Design review of a minibinder against cilia- and flagella-associated protein 36

This site posed the problem of covering exposed hydrocarbon amid a great deal of negative charge. The target, cilia- and flagella-associated protein 36 from Chloropicon (possibly a single domain of it), presented helices in which phenylalanines, leucines and methionines lay beside glutamates and aspartates. A binder had to shield the nonpolar side chains from water without leaving the acids buried and unpaired.

Target sequence: MSGTIIEDVAEFLFEDEAFGNSLETFAKENCGVFTDSDEHKLEYTELYQKYQGLFEEKLESFLSTKNYTSDQFMQACQEAAEKGDEEDMNGAFLNFLLALVDYTTFVQMMKEAAGVE

Starting binder, 93 residues: MKRTSIRQYLFQRAPDKSDDVFQRLFKLFIKIRRKYRIARRAARRGGGGRDAAFTFRMDLREIRSEFSQNPELRKALKALRKFYERRFARKEE

The two are predicted to dock like this:
Amino acid sequence: MSGTIIEDVAEFLFEDEAFGNSLETFAKENCGVFTDSDEHKLEYTELYQKYQGLFEEKLESFLSTKNYTSDQFMQACQEAAEKGDEEDMNGAFLNFLLALVDYTTFVQMMKEAAGVE
Amino acid sequence: MKRTSIRQYLFQRAPDKSDDVFQRLFKLFIKIRRKYRIARRAARRGGGGRDAAFTFRMDLREIRSEFSQNPELRKALKALRKFYERRFARKEE
Repeated sequence: MSGTIIEDVAEFLFEDEAFGNSLETFAKENCGVFTDSDEHKLEYTELYQKYQGLFEEKLESFLSTKNYTSDQFMQACQEAAEKGDEEDMNGAFLNFLLALVDYTTFVQMMKEAAGVE
Repeated sequence: MKRTSIRQYLFQRAPDKSDDVFQRLFKLFIKIRRKYRIARRAARRGGGGRDAAFTFRMDLREIRSEFSQNPELRKALKALRKFYERRFARKEE
């Protein structure tokens, strides 16, 4: 499948209300263990694993509605990463996706929800 | 051959950008997502599609001036502008 897969995923990430609400709810319900400390508690890792499952579930569900397989999506991501073209939209969207799933970004998101950053 | 899952692919790969770049990309994503959804709702009401697209482009220009010193963010904003202009031009079904 072409670069359309990544464009469709980007539109989902930027537009879908239910997706955004799920992330916001996760942060509100779980941010209480996060503090303004540099210490990374064991609970952060446990919650990050739950966040991974939530994100994966929402993304897989969306791909299914478009009749895309997970393999097609991952192949499109690999192709975008290998291109490295600065003006390639798929590379830029892959970077947004990777930012959403990055551990340090996750911790920052949770600290902001808790009001400690 | 063992199949790689989306979780393994996305969450267990080594980062290829610094934490600062990723955190800034995330903040940019949140800000743009908020503006994009407002523009999309306005466009769906009919009659307002061109005005919504214009407003969103102005919002992106304001955001771009805020992040213009960072080459990685400038590239991301350029790609987003092209993406959204195409989506609004397709009259959004």

All structures and outcomes here were computed, and none was tested by experiment. Each round mutated the best binder so far, called the reference, and was compared with it. Mutated residues always belong to the binder, and the residues they touch to the target.

Round 1. Four mutations came together: phenylalanine 26 to leucine, arginine 44 to glutamate, alanine 79 to glutamate and phenylalanine 83 to leucine. Phe26 had packed against the target's Leu100, Thr105 and Met109, Arg44 had paired with Glu15, Ala79 had touched Met89, and Phe83 had covered Glu7, Glu11 and Phe93. On this prediction, the set would make binding much weaker. No reliable pose emerged. Removing two rings while adding acids beside an acidic surface may explain the loss.

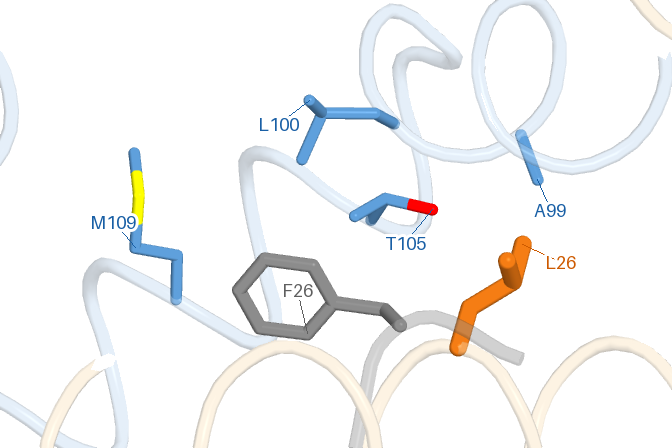
Phenylalanine 26 to leucine near Leu100, Thr105 and Met109, with the old side chain gray, the new one orange and target residues blue. Here and below, any dashes link polar atoms that lie close in one sampled model; some don't hold up in repeat predictions, and the text doesn't count them.

Round 2. The mutations were arginine 7 to lysine, leucine 25 to aspartate, phenylalanine 83 to leucine and arginine 86 to threonine. Arg7 and Arg86 had formed salt bridges with Glu56 and Glu7 respectively, Leu25 had rested on Asn95, Phe96 and Ala99, and Phe83 had lain next to Phe93. The predicted effect on binding was strongly unfavorable. The variant could not be placed with confidence. Aspartate against a largely nonpolar patch was a plausible culprit, since burying a charge is costly.

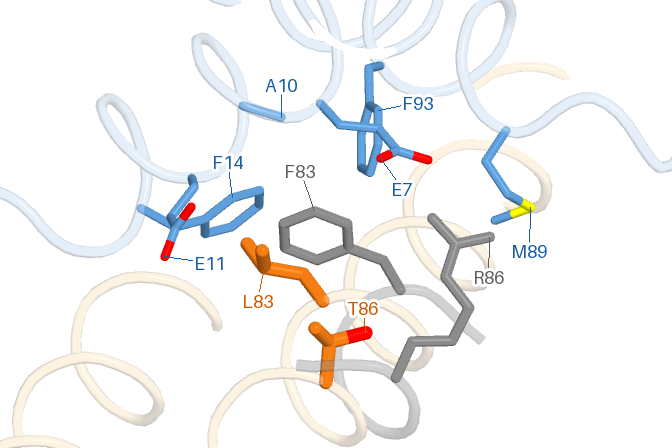
Phenylalanine 83 to leucine and arginine 86 to threonine, with the target's Glu7, Glu11, Met89 and Phe93.

Round 3. This round changed isoleucine 6 to asparagine, phenylalanine 11 to tryptophan, arginine 33 to methionine and arginine 41 to tyrosine. Ile6's neighbors had included Leu59, Phe73 and Met74, and Phe11's included Tyr48, Phe55 and Val101. Arg33 had hydrogen-bonded to the backbone of Leu13 and Asp16, while Arg41 only grazed Glu17. The variant's modelled hold on the target was far weaker. Its pose was uncertain, but asparagine probably suited the oily pocket poorly, and methionine could not replace arginine's hydrogen bonds.

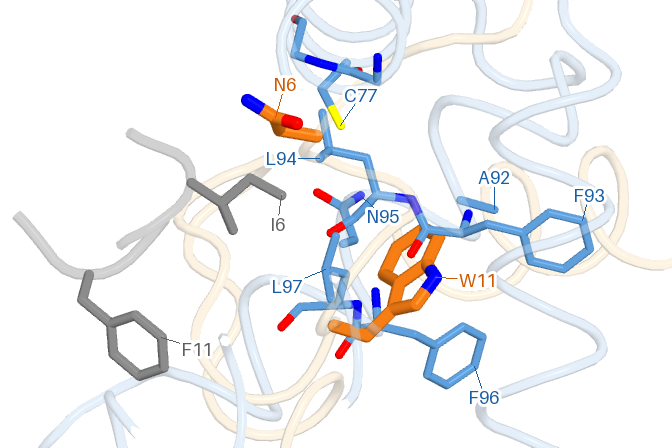
Phenylalanine 11 to tryptophan and isoleucine 6 to asparagine, laid onto the earlier design's pose, with the target's Phe73, Met74 and Leu97.

Round 4. Tyrosine 36 to tryptophan altered a ring that had lain against the target's Phe14 and Glu15. The mutation was expected to lower affinity. Tryptophan touched the same two residues, so its extra bulk found no new partner. Small shifts elsewhere did not clearly explain the decline.

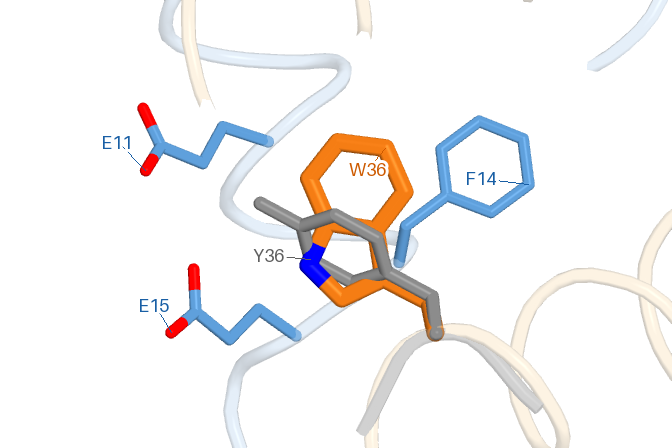
Tyrosine 36 to tryptophan beside the target's Glu11, Phe14 and Glu15.

Round 5. Arginine 7 to valine, phenylalanine 29 to valine and alanine 79 to glycine were combined. Arg7 had engaged Gln52 and Glu56, Ala79 had met Met89, and Phe29 had sat among Leu13, Phe14, Phe96 and Leu100. By the prediction, these mutations would weaken binding greatly. No dependable pose was found. All three shortened a contacting side chain, and glycine also tends to destabilize helices.

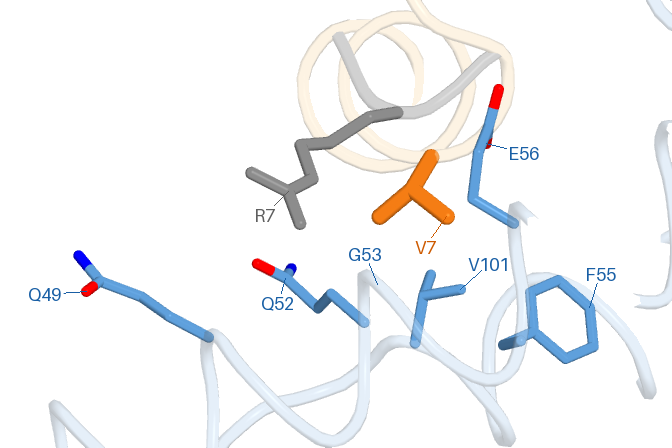
Arginine 7 to valine near the target's Gln52, Glu56 and Val101.

Round 6. Aspartate 16 to proline changed a loop residue that had only brushed the target's Leu98. The computed effect was unfavorable. Proline packed against Leu98, but the binder's Tyr36 left Phe14, Arg44 lost its bridge to Glu15, and Ala79 left Met89. A stiffer loop may have displaced the helices that followed it.

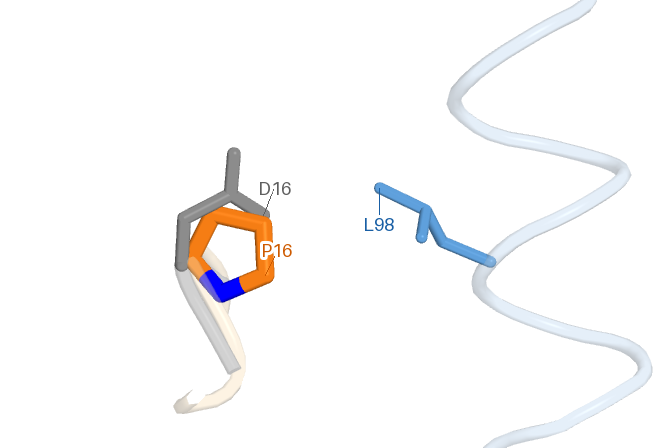
Aspartate 16 to proline beside the target's Leu98.

Round 7. The variant carried leucine 10 to phenylalanine, leucine 28 to methionine, phenylalanine 29 to leucine and phenylalanine 83 to threonine. Leu10 had touched Leu97 and Leu28 had touched Phe96, while Phe29 and Phe83 had packed against Phe14 and Phe93 respectively, among others. Its predicted grip on the target was much weaker. With no trustworthy pose, the cause remained open, though losing both rings probably left nonpolar surface uncovered.

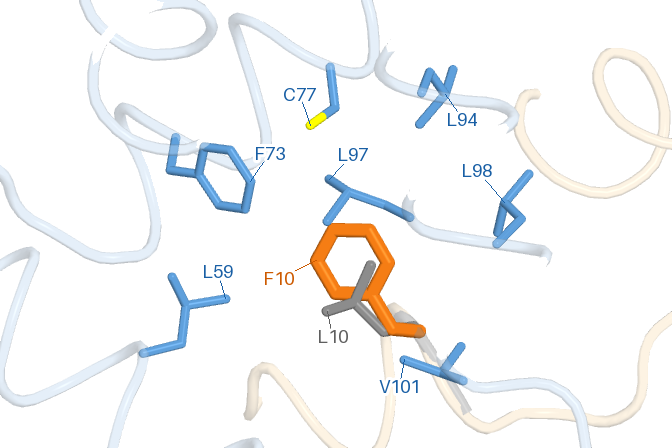
Leucine 10 to phenylalanine among the target's Leu94, Leu97, Leu98 and Val101.

Round 8. Phenylalanine 26 to tyrosine added a hydroxyl to the ring lying on the target's Leu100, Thr105 and Met109. This was expected to raise affinity, and the variant became the reference. Tyrosine kept all three contacts. Elsewhere the binder's Arg33 gained a hydrogen bond to the Phe14 backbone and Tyr36 one to Glu15, although Arg40 and Arg44 lost bridges to Glu15. The hydroxyl may have suited the patch's polar edge, but it had no evident bonding partner.

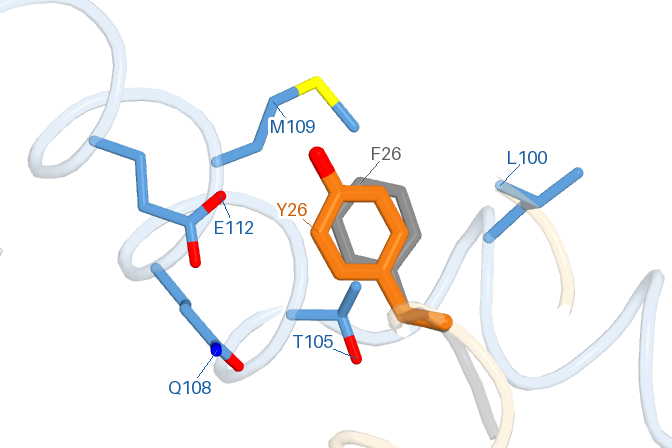
Phenylalanine 26 to tyrosine with the target's Leu100, Thr105, Gln108, Met109 and Glu112.

Round 9. Alanine 76 to isoleucine enlarged a side chain that had touched only the target's Phe96. On this prediction, it would make binding weaker. Isoleucine reached Ala92 and Asn95 as well, but the binder's Arg40 switched from Glu17 to Glu15, and Tyr84 stopped packing against Glu15. The local gain may have come at the price of a poorer fit along the acidic stretch.

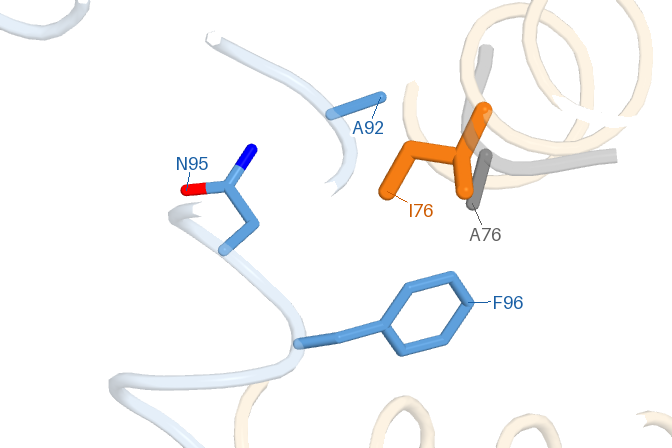
Alanine 76 to isoleucine against the target's Ala92, Asn95 and Phe96.

Round 10. The mutations were phenylalanine 11 to leucine, tyrosine 84 to phenylalanine and arginine 87 to glutamine. Phe11 had contacted Tyr48, Tyr51, Gln52, Phe55 and Val101, Tyr84 had hydrogen-bonded to Glu15, and Arg87 had bridged Glu11 and Glu15. The predicted effect was favorable, and all three were carried forward. Leu11 kept only Gln52, Gln87 rested on Glu11, and Phe84 turned to the target's Phe14. The binder's Lys17 also gained a salt bridge to Glu86. The new ring pairing might have helped, but no mutation could be credited alone.

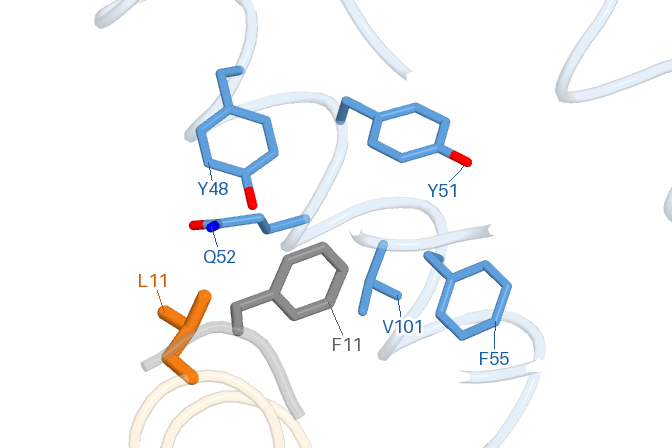
Phenylalanine 11 to leucine near the target's Tyr48, Tyr51, Gln52, Phe55 and Val101.

Round 11. Leucine 11 to histidine, glutamine 23 to phenylalanine, arginine 41 to glutamine and phenylalanine 83 to leucine were tried together. Leu11 had touched Gln52, Gln23 had skimmed Thr104, Thr105 and Gln108, and Arg41 had skimmed Glu17. Phe83 had spanned Glu7, Ala10, Glu11, Phe14 and Met89. In this variant, the modelled hold was far weaker. Phe23 packed against Gln108 and Glu112, but His11 made only glancing contact, Gln41 made no lasting contact, and Leu83 retained just Glu7 and Met89. Reduced coverage at 83 probably contributed, as may the loss of the binder's Lys17 bridge.

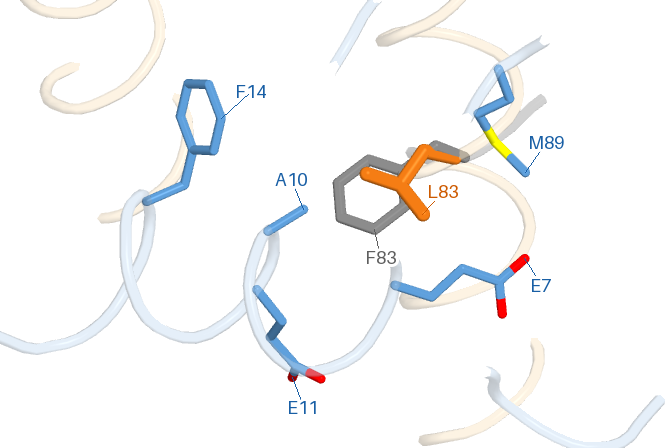
Phenylalanine 83 to leucine with the target's Glu7, Ala10, Glu11, Phe14 and Met89.

Round 12. This round joined arginine 7 to valine, phenylalanine 29 to valine and alanine 76 to isoleucine. Arg7 had bridged Glu56, Phe29 had occupied the cluster of Leu13, Phe14, Phe96 and Leu100, and Ala76 had touched Phe96. The combination was expected to lower affinity sharply. Val7 kept a backbone hydrogen bond to Glu56 without the salt bridge, Ile76 met only Ala92, and Val29 reached only Phe96. Vacating the cluster was a likely cause.

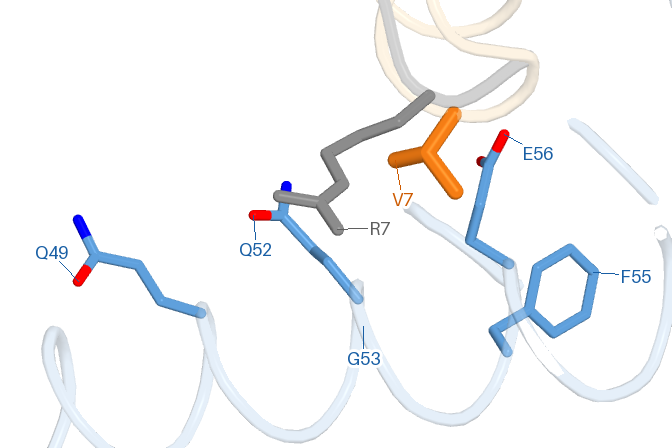
Arginine 7 to valine beside the target's Gln52 and Glu56.

Round 13. The mutations were tyrosine 9 to valine, phenylalanine 22 to leucine, alanine 76 to isoleucine and lysine 78 to arginine. Tyr9 had packed against Met74, Cys77 and Gln78, hydrogen-bonding to the last. Phe22 had covered Leu98, Ala99 and Asp102, Ala76 had touched Phe96, and Lys78 had paired with Glu87. The set was predicted to strengthen binding, and it became the reference. Val9 and Leu22 kept their packing partners, Ile76 added Ala92 and Asn95, and Arg78 had no stable contact. The binder's Ile6, Arg7 and Leu10 newly reached Leu97, Val101 and Leu94 respectively, suggesting that smaller side chains let the first helix settle differently. Ile76, unfavorable alone in round 9, was either tolerated or helpful in this setting.

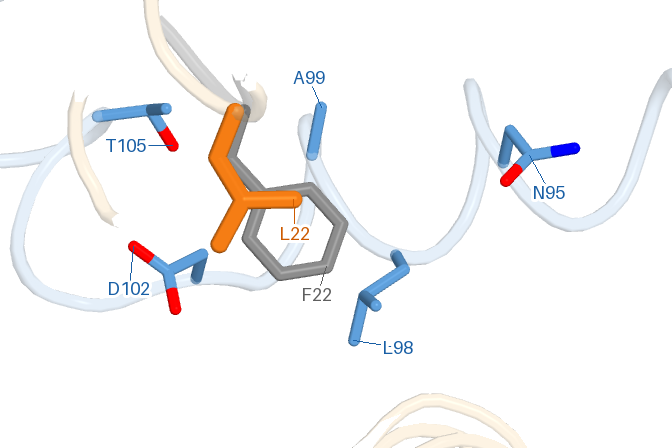
Phenylalanine 22 to leucine against the target's Leu98, Ala99 and Asp102.

Round 14. Phenylalanine 29 to valine was tested alone, at the position touching the target's Leu13, Phe14, Phe96 and Leu100. Its computed effect was strongly unfavorable. Valine kept Phe96 and Leu100 but lost Leu13 and Phe14. The ring apparently spanned two target helices, which a short, branched side chain could not do. This may also have contributed to rounds 5 and 12.

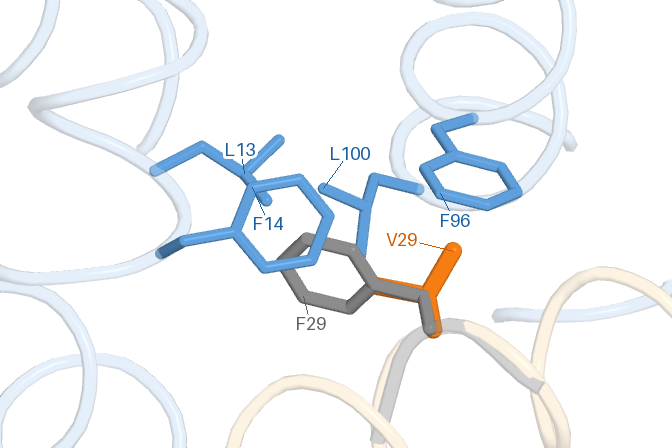
Phenylalanine 29 to valine among the target's Leu13, Phe14, Phe96 and Leu100.

Round 15. Phenylalanine 29 to valine was combined with glutamate 72 to lysine and alanine 79 to glycine. Phe29 had filled the same cluster, Glu72 had sat near the like-charged Glu86, and Ala79 had touched Glu87. The variant's predicted hold on the target was much weaker. Val29 touched only Phe96 and Ala99, while Lys72 and Gly79 made marginal contacts. Removing a charge repulsion did not appear to compensate for the missing ring.

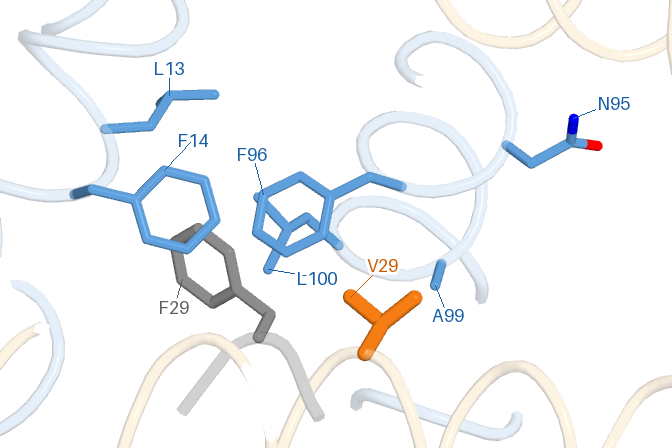
Phenylalanine 29 to valine with the target's Leu13, Phe14, Phe96, Ala99 and Leu100.

Round 16. The round comprised leucine 11 to valine, leucine 22 to tryptophan, arginine 33 to tyrosine and arginine 40 to asparagine. Leu11 had touched Leu98, and Leu22 had covered Leu98, Ala99 and Asp102. Arg33 had bonded to the backbone of Leu13 and Asp16, and Arg40 had bridged Glu11. These mutations were expected to reduce affinity greatly. Val11 lost steady contact, and Trp22 met only Asn95. Tyr33 packed against Leu13, Phe14 and Phe96 but dropped the Asp16 bond, and Asn40 offered a hydrogen bond to Glu15 in place of the bridge. Uncovering Leu98 while removing two positive charges probably outweighed the new packing.

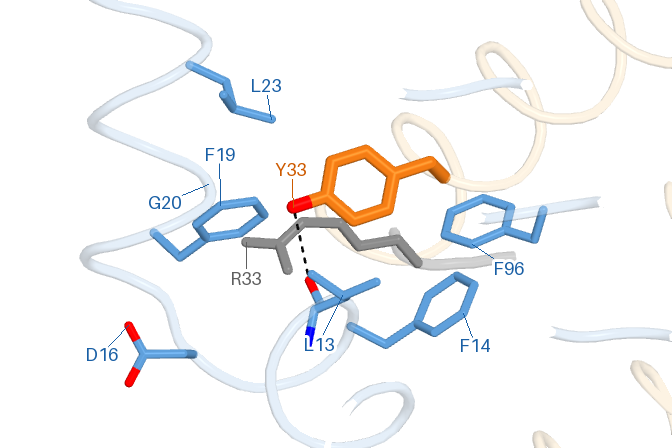
Arginine 33 to tyrosine near the target's Leu13, Phe14, Asp16 and Phe96.

Round 17. The mutations were alanine 14 to threonine, leucine 22 to glycine and arginine 40 to asparagine. Ala14 had made no persistent contact, Leu22 had lain on Leu98, Ala99 and Asp102, and Arg40 had paired with Glu11. On this prediction, the three would make binding weaker. Thr14 remained uninvolved, Gly22 only grazed Ala99 and Thr105, and Asn40 again bonded to Glu15. Lost packing and lost charge were both plausible causes, although the binder's Lys91 took up a bridge to Glu11.

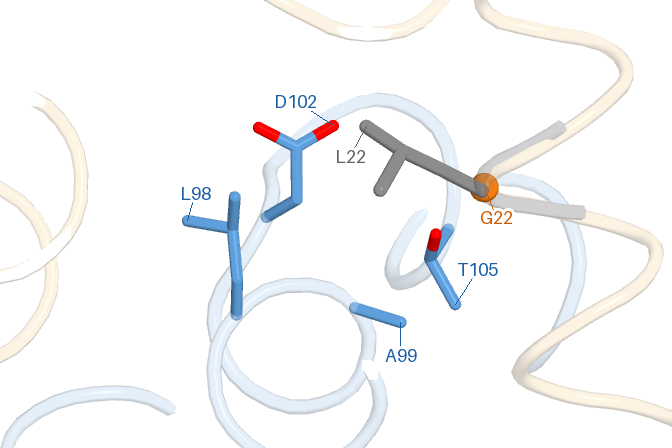
Leucine 22 to glycine near the target's Leu98, Ala99, Asp102 and Thr105.

The best design was the reference from round 13, which had a confidently modelled interface and was predicted to bind far better than the start. It carried Val9, Leu11, Leu22, Tyr26, Ile76, Arg78, Phe84 and Gln87.

Final sequence: MKRTSIRQVLLQRAPDKSDDVLQRLYKLFIKIRRKYRIARRAARRGGGGRDAAFTFRMDLREIRSEFSQNPELRKILRALRKFFERQFARKEE

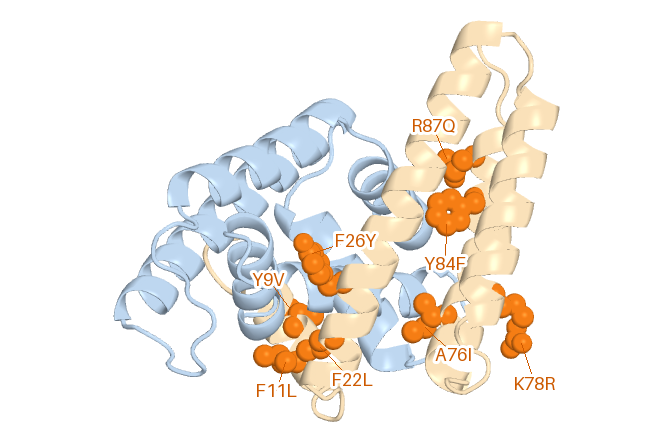
The final complex, with the target pale blue, the binder pale orange and side chains that differ from the start shown as orange spheres.

The predictions favored a nonpolar center with a positive rim. The clearest requirement was the binder's Phe29, spanning the target's Leu13, Phe14, Phe96 and Leu100. Single mutations also favored tyrosine over phenylalanine at 26 and over tryptophan at 36. Evidence from combined mutations pointed to phenylalanine at 83 and 84, and to medium aliphatic side chains at 6, 9, 10, 11, 22 and 25, along the target's Met74, Cys77 and Leu94 to Ala99. At the rim, the favored model used the binder's Arg37, Arg40, Arg44 and Arg86 against the target's Glu17, Glu11, Glu15 and Glu7 respectively, with Arg33 bonding to backbone, though none of these was tested alone.

The predictions disfavored shrinking position 29 and placing proline at 16. Less directly, they argued against a smaller residue at 83, glycine or tryptophan at 22, polar residues on the nonpolar patches, and new acids facing the target. Added bulk was no dependable gain, and isoleucine at 76 was favored only in company with other mutations.